# Reading the Interface of a PadR Minibinder

The surface this binder covers combines helices, strands and a loop, and offers aromatic rings, hydrophobic patches and positive charges. It belongs to a PadR family transcriptional regulator from Bacillales, and the binder is a helical protein of 92 residues. All structures and outcomes here come from computation, not experiment.

Target sequence: MSEVECVVLGLLHEEYQYGYELDKAIDERNMRYWNNLSKKSIYLALQRMQGKGWVQASECRQPNFPAQIRYTLTSEGKAAFIDMVSSGLGSQELIKLAYSVPVAFLSVLPVEESMNQMLKRRDWLAAFVADIPDRSLDEDHSEPLGKRANIRLLRAHYEMELEWLDWLLSQLKKDKFDEEKGNLNG

Starting binder: EPEFSPEAQELIEKFLEAADPVFDEFLDAAEASDSDEDDEEAAFRAWDQLFYQFADVFAEFDEDDPEFDEILDFFDDLADSFIRRFKRLMRQ

Folding the sequences together gives this model.
């Protein structure tokens, strides 16, 4: 499933009609936390879906404004969107944890260097988590369930990583103390 | 500066030549507006129009072509530069 196509189709389904509206809505809905939804990817998705017959583009004029390109969802596009949401909710794919790769080989570095790099990530991540909307959003029924659910998942994911980083740093602190007590005479 | 193939260079030059009149048209419309909050939207509307003019050309590109990724990165940088220039001109 193309995430950017699904998001664009969903916003067109909600009657957004212009590329700048799509970009703005993606920001306001916090959809860029987990997905690469750049301005260029939005326009390329619109173009591809027009070629698939899922989206129509037309010129629209208003007095005292230049022509604007208006995008609308076709019946084929609506059917494709519904299929994407249905199959996506039942996905059997796992999240890829790219950070696990350097962790698997962390012993290639001196313990102090590994700790310094991991502290940089830990501090950055703590600041990121502090900016995520707090738990009061979870039950704020003035907001859509999908948004509340996604923010809750995002918060839980990175809070778990912070706890994991604290544990790993504590393991490295033990190795550093052993190293300083004369395990490393080089 | 990245070096592009002759075909990519021709596309970029045509895109830049088309950009001036579209930018001027939306700049004129934004100057007639008494709202500063519309400046970024006007720039995005200009960009929407440009992308639409070149939609068929972009549809012919192979998405797995690494030069296509470089062209898209160049256009993204250009869009950011365009928006900054647009805001500066509107703020006086």
């Amino acid at each position: 499933m193309s995430e950017v196509e699904c998001v664009v189709l969903g916003l067109l389904h909600e009657e957004y009609q212009y590329g700048y509206e799509l970009d703005k809505a993606i920001d306001e809905r916090n959809m860029r936390y987990w997905n690469n939804l750049s301005k260029k990817s939005i326009y390329l998705a619109l173009q591809r879906m027009q070629g698939k017959g899922w989206v129509q583009a037309s010129e629209c004029r208003q007095p005292n404004f230049p022509a604007q390109i208006r995008y609308t969802l076709t019946s084929e596009g609506k059917a494709a969107f519904i299929d994407m949401v249905s199959s996506g909710l039942g996905s059997q794919e796992l999240i890829k944890l790219a950070y696990s790769v350097p962790v698997a080989f962390l012993s290639v570095l001196p313990v102090e260097e590994s700790m310094n790099q991991m502290l940089k990530r830990r501090d950055w991540l703590a600041a990121f988590v502090a900016d995520i909307p707090d738990r009061s959003l979870d039950e704020d029924h003035s907001e859509p369930l999908g948004k509340r659910a996604n923010i809750r998942l995002l918060r839980a994911h990175y809070e778990m990583e912070l706890e994991w980083l604290d544990w790993l740093l504590s393991q490295l602190k033990k190795d550093k103390f052993d190293e300083e007590k004369g395990n490393l005479n080089g | 500066e990245p070096e592009f193939s002759p075909e990519a260079q021709e596309l970029i030059e045509k895109f830049l030549e088309a950009a001036d009149p579209v930018f001027d048209e939306f700049l004129d419309a934004a100057e007639a507006s008494d709202s500063d909050e519309d400046d970024e939207e006007a720039a995005f509307r200009a960009w929407d129009q440009l992308f639409y003019q070149f939609a068929d050309v972009f549809a012919e590109f192979d998405e797995d072509d690494p030069e296509f990724d470089e062209i898209l990165d160049f256009f993204d940088d250009l869009a950011d530069s365009f928006i900054r220039r647009f805001k500066r001109l509107m703020r006086q």

Each step makes substitutions in the best design so far and is compared with that design.

## 1. D48Q

Problem: Which way does predicted affinity move with D48Q?

Solution: Downward, so the starting design stays. Binder Asp48, in helix 2, hydrogen-bonds to target Tyr43 and to the backbone of target Gly19 and Tyr20. With glutamine, the binder cannot be placed reliably. A short, charged side chain probably fits these donors better than a longer, neutral one.

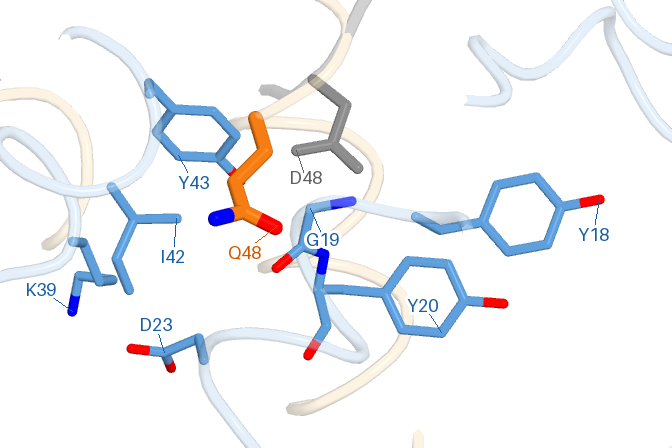
D48Q is overlaid near target Gly19, Tyr20 and Tyr43, with the old side chain gray, the new one orange and target residues blue. In every panel, a dashed line is a polar contact in that particular model; the description keeps to bonds found in a majority of the models.

## 2. D48E + Y52T

Problem: Is D48E + Y52T predicted to make a better binder?

Solution: No, a poorer one, and it is dropped. Glutamate keeps the charge of binder Asp48 but adds length, while threonine removes the helix 2 ring that rests on target Ala57 and Ile69. No dependable pose emerges, and either substitution could be responsible.

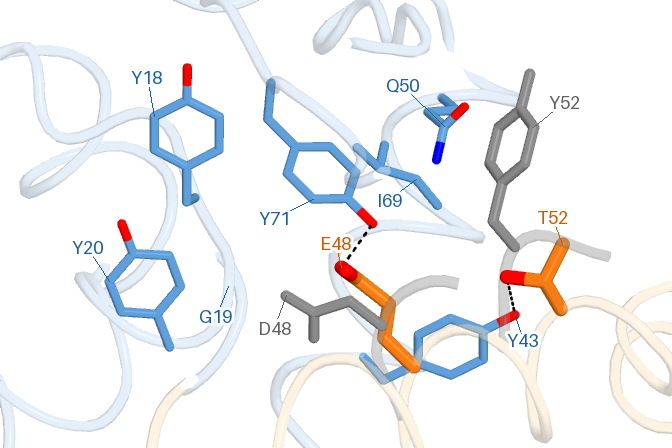
D48E + Y52T is shown with target Tyr20, Tyr43 and Ile69.

## 3. F26L + D73E

Problem: What does F26L + D73E do to predicted affinity?

Solution: It lowers it, so neither is kept. Binder Phe26, in helix 1, lies against target Pro66, and binder Asp73, in helix 3, forms a salt bridge with target Lys40. Both substitutions are conservative, yet the variant's placement is uncertain. Ring shape or acid reach may matter.

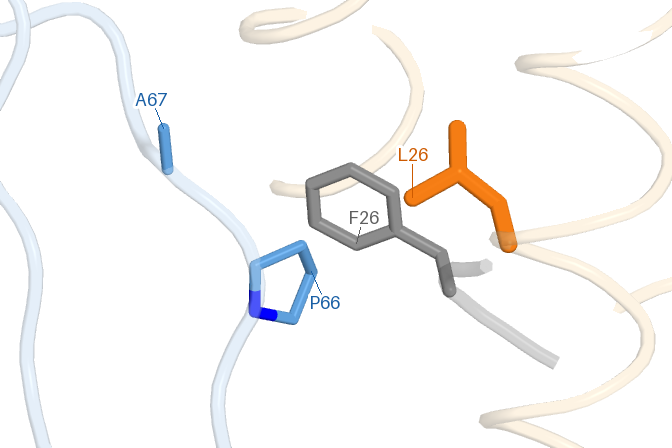
F26L is overlaid beside target Pro66 and Ala67.

## 4. F44I + D56R

Problem: Suppose F44I + D56R is introduced. Is binding predicted to drop?

Solution: No, it is predicted to rise sharply, and both are carried forward. In helix 2, binder Phe44 contacts target Tyr20 and Lys39, whereas isoleucine meets only Tyr20. Binder Asp56 has no stable partner, and arginine just grazes target Gln47.

The pose also shifts. Binder Glu25 gains a salt bridge with target Arg61, and binder Glu41 and Arg45 reach target Phe65. Binder Phe26 and Ala29 leave that loop, and Glu41 leaves target Tyr20. The smaller residue at 44 may allow better seating, but neither substitution is tested alone.

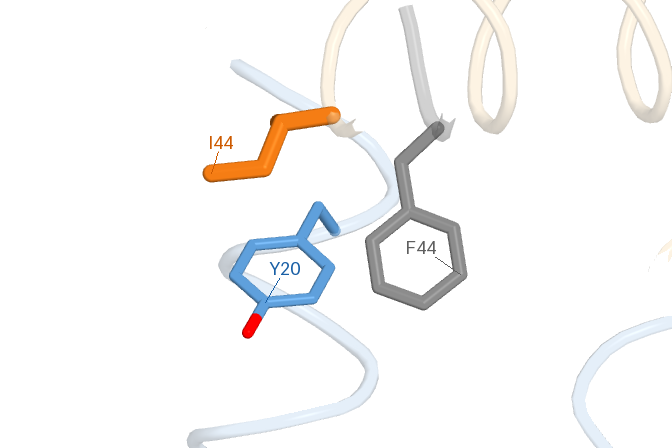
F44I is overlaid beside target Tyr20.

## 5. A32S + D48Y

Problem: Does A32S + D48Y retain less predicted affinity than the best design so far?

Solution: Yes, much less, and it is discarded. Binder Ala32, in helix 1, only brushes target Asn64, while binder Asp48 hydrogen-bonds to target Tyr20 and Tyr43. The variant has no trustworthy pose. Given step 1, the bulky tyrosine is the likelier cause.

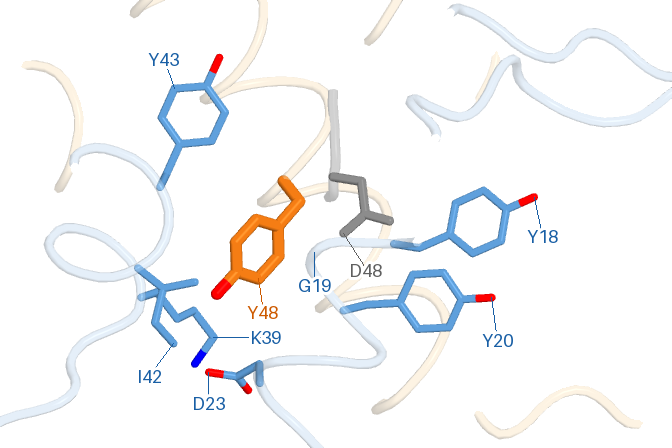
D48Y is shown with target Gly19, Tyr20 and Tyr43.

## 6. A55F + L72I

Problem: Is the predicted effect of A55F + L72I enhancing, neutral or detrimental?

Solution: Detrimental, so the pair is set aside. Binder Ala55, in helix 2, sits against target Tyr43 and Leu44, and phenylalanine extends to target Lys40 too. In helix 3, isoleucine touches that lysine as binder Leu72 does. Binder Asp69 gains a salt bridge to it, but binder Phe51 loses touch with it and binder Phe68 leaves target Leu44. Crowding may outweigh the added contacts.

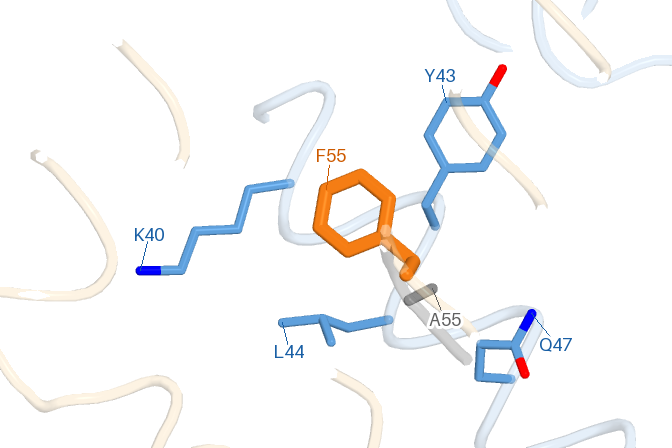
A55F is shown with target Lys40, Tyr43 and Leu44.

## 7. E41W + Q49E

Problem: In which direction does E41W + Q49E move predicted affinity?

Solution: Downward, and neither is kept. Both sit in helix 2. Tryptophan trades binder Glu41's contact with target Phe65 for one with target Tyr20, while position 49 stays against target Ile69. Binder Arg45 loses its hydrogen bond to target Gln68. A charge beside hydrophobic Ile69 may be costly, though the contacts do not settle the cause.

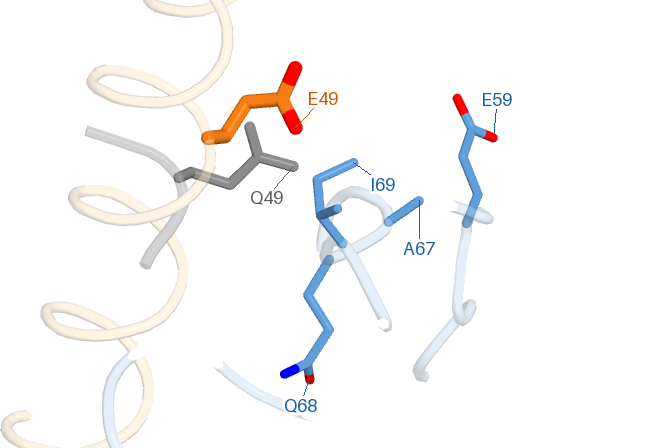
Q49E is shown with target Glu59, Gln68 and Ile69.

## 8. W47E + D48F

Problem: Is the W47E + D48F variant expected to bind better than the best design so far?

Solution: No, it is expected to bind more weakly and is dropped. Binder Trp47, in helix 2, leans on target Lys39, and glutamate turns this into a salt bridge. Phenylalanine at 48 spreads across target Gly19, Tyr20, Asp23, Lys39 and Tyr43, but cannot make aspartate's hydrogen bonds. Their loss plausibly outweighs the extra packing.

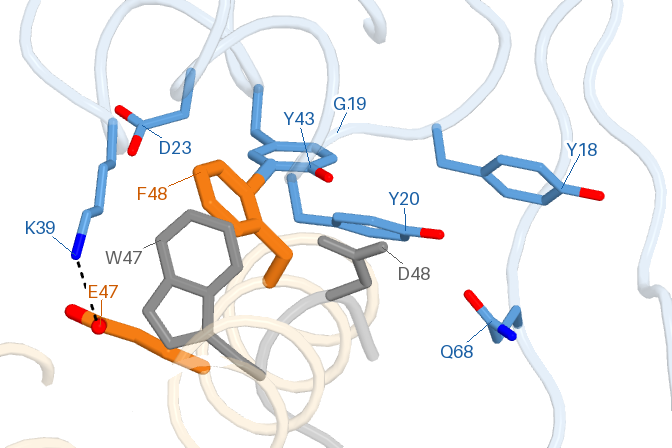
W47E + D48F is shown with target Tyr20, Lys39 and Tyr43.

## 9. Y52Q + D76T

Problem: Say what Y52Q + D76T does to predicted affinity.

Solution: It lowers it greatly, so the design is unchanged. Binder Tyr52 covers target Ile69, and binder Asp76, in helix 3, pairs with the charge of target Lys40. With both the ring and the acid gone, no convincing pose remains. Either loss could account for this.

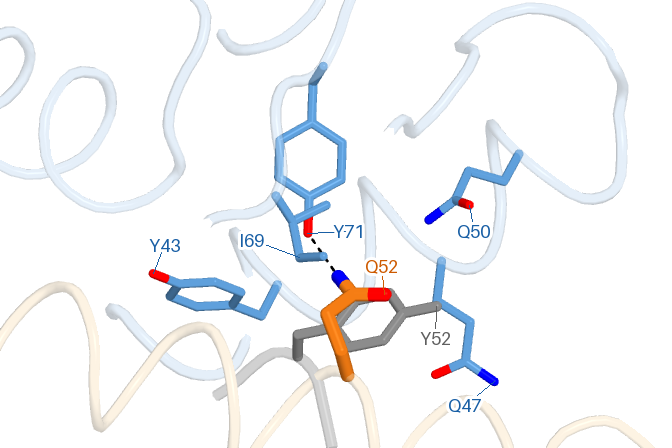
Y52Q is shown with target Tyr43, Gln47 and Ile69.

## 10. L72A

Problem: If L72A is introduced, is binding predicted to drop?

Solution: No, it is predicted to rise, and L72A is carried forward. Alanine still touches target Lys40, as leucine does. Binder Phe54 now reaches that lysine too, and the backbone of binder Ala59, in a loop, hydrogen-bonds to target Arg48. Trimming the side chain seems to let its neighbours settle closer.

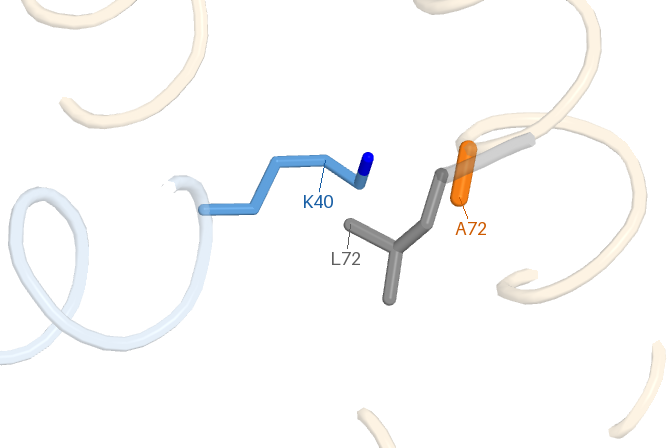
L72A is shown beside target Lys40.

## 11. R45D

Problem: Is R45D predicted to retain less affinity than the best design so far?

Solution: No, about the same, so arginine stays. Binder Arg45, in helix 2, hydrogen-bonds to target Gln62 and Gln68 and lies along target Phe65 and Pro66. Aspartate keeps only the packing with Pro66 and Gln68. The lost bonds apparently add little, perhaps because water can replace them.

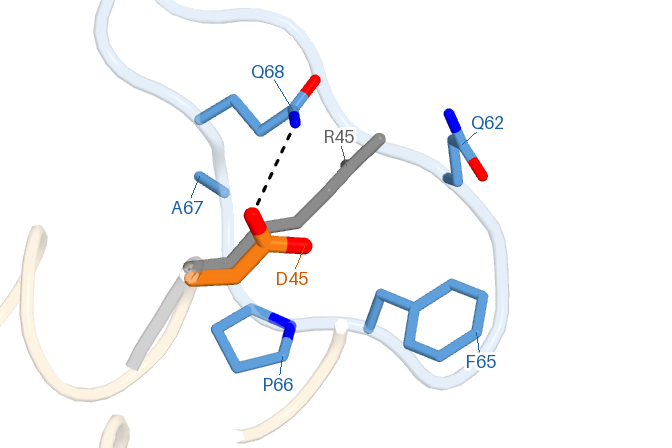
R45D is shown with target Gln62, Phe65, Pro66 and Gln68.

## 12. A72G

Problem: Classify the predicted effect of A72G: enhancing, neutral or detrimental?

Solution: Neutral, so alanine remains. Binder Ala72 rests on target Lys40, which glycine hardly reaches. Together with step 10, this suggests that leaving room here matters more than the contact itself.

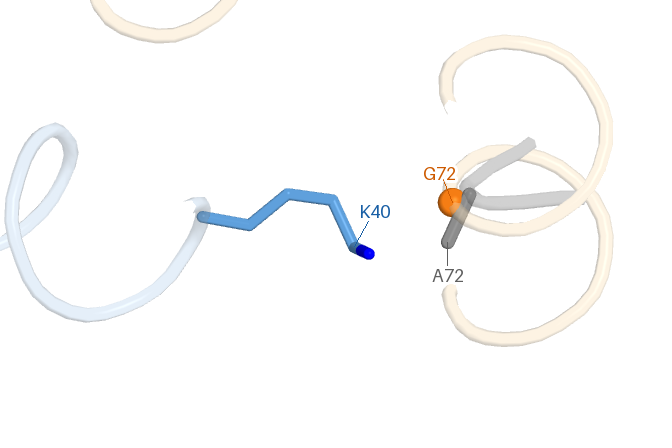
A72G is shown beside target Lys40.

## 13. Q49G + E63Q

Problem: Where does predicted affinity go with Q49G + E63Q?

Solution: Steeply downward, and the pair is discarded. Binder Gln49 hydrogen-bonds to the backbone of target Ala67 and contacts target Ile69, whereas glycine merely skims Ala67. Binder Glu63, in a loop, lies on target Leu44 and forms a salt bridge with target Arg48, but neutral glutamine only grazes the area. Both losses may contribute, and glycine may also loosen helix 2.

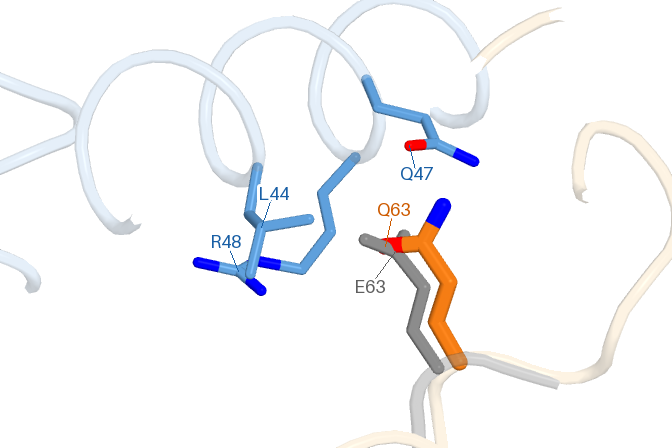
E63Q is overlaid near target Leu44, Gln47 and Arg48.

## 14. W47E + L89A

Problem: Does W47E + L89A give a better predicted binder?

Solution: Yes, and both are carried forward. Binder Trp47 by now has no lasting target contact, while glutamate forms a salt bridge with target Lys39. Position 89, in helix 3, has no steady partner before or after. Binder Phe26 and Ala29 settle onto target Phe65 as binder Asp38 and Glu41 leave it.

The salt bridge is an appealing explanation, but L89A could act indirectly. The result also points to D48F as the liability in step 8, although the surrounding design differs.

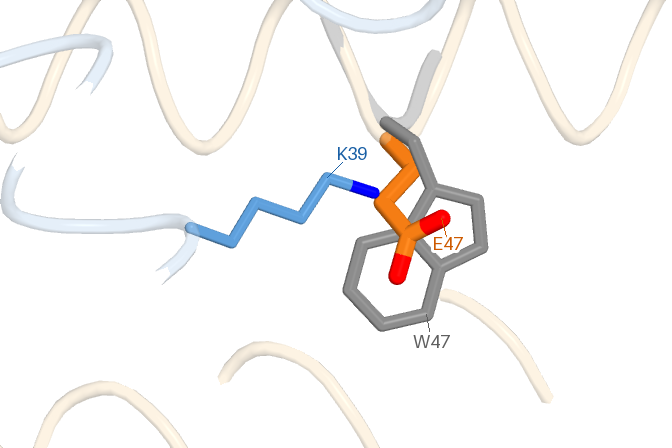
W47E is shown beside target Lys39.

## 15. A30D + D48M

Problem: What happens to predicted affinity with A30D + D48M?

Solution: It falls sharply, so neither is kept. Binder Ala30, in helix 1, lightly touches target Phe65, and binder Asp48 hydrogen-bonds to target Tyr43. The variant cannot be positioned with confidence. A charge near the phenylalanine ring and the loss of the acid at 48 are both plausible causes.

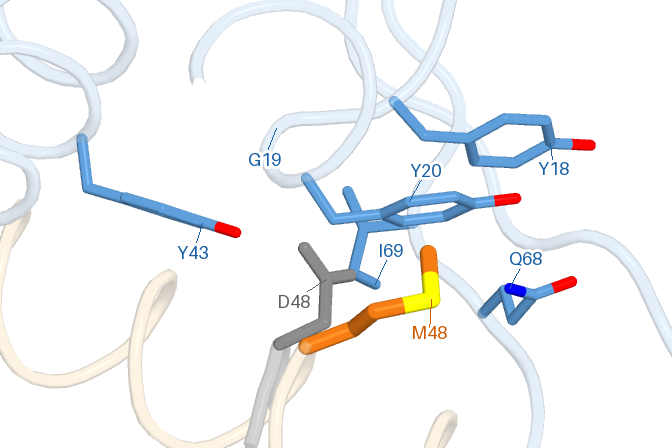
D48M is overlaid near target Gly19, Tyr20 and Tyr43.

## What this target wants from a binder

The best design overall carries F44I + W47E + D56R + L72A + L89A. It has a confidently modelled interface and is predicted to bind far better than the starting design.

Final binder: EPEFSPEAQELIEKFLEAADPVFDEFLDAAEASDSDEDDEEAAIRAEDQLFYQFARVFAEFDEDDPEFDEIADFFDDLADSFIRRFKRAMRQ

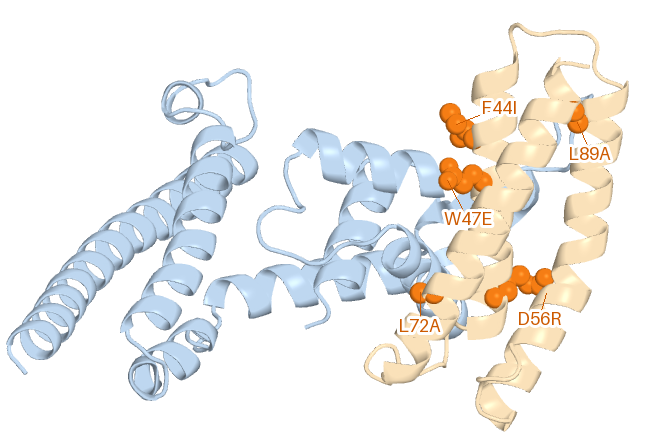
The whole final complex shows the target in pale blue, the binder in pale orange and the side chains that differ from the start as orange spheres.

The predictions favor aspartate at binder position 48, hydrogen-bonded to target Tyr43. Every variant that replaces it fares worse, though only glutamine is tested alone. They also favor acids facing the target's positive charges: binder Glu47 at Lys39, Asp76 at Lys40 and Glu63 at Arg48.

Hydrophobic contacts fill in the rest. Binder Ile44 meets target Tyr20, binder Phe26 meets target Phe65 and Pro66, and binder Tyr52 meets target Ile69, with binder Phe51 and Phe54 around target Lys40. Binder position 72 does best small, while position 45 tolerates a charge reversal.

The predictions argue against replacing Asp48 and, less certainly because the substitutions come in pairs, against enlarging binder Ala55, neutralizing binder Glu63 or Asp76, or stripping back binder Gln49 or Tyr52. On this surface, the fit of a side chain appears to count for more than how much it touches.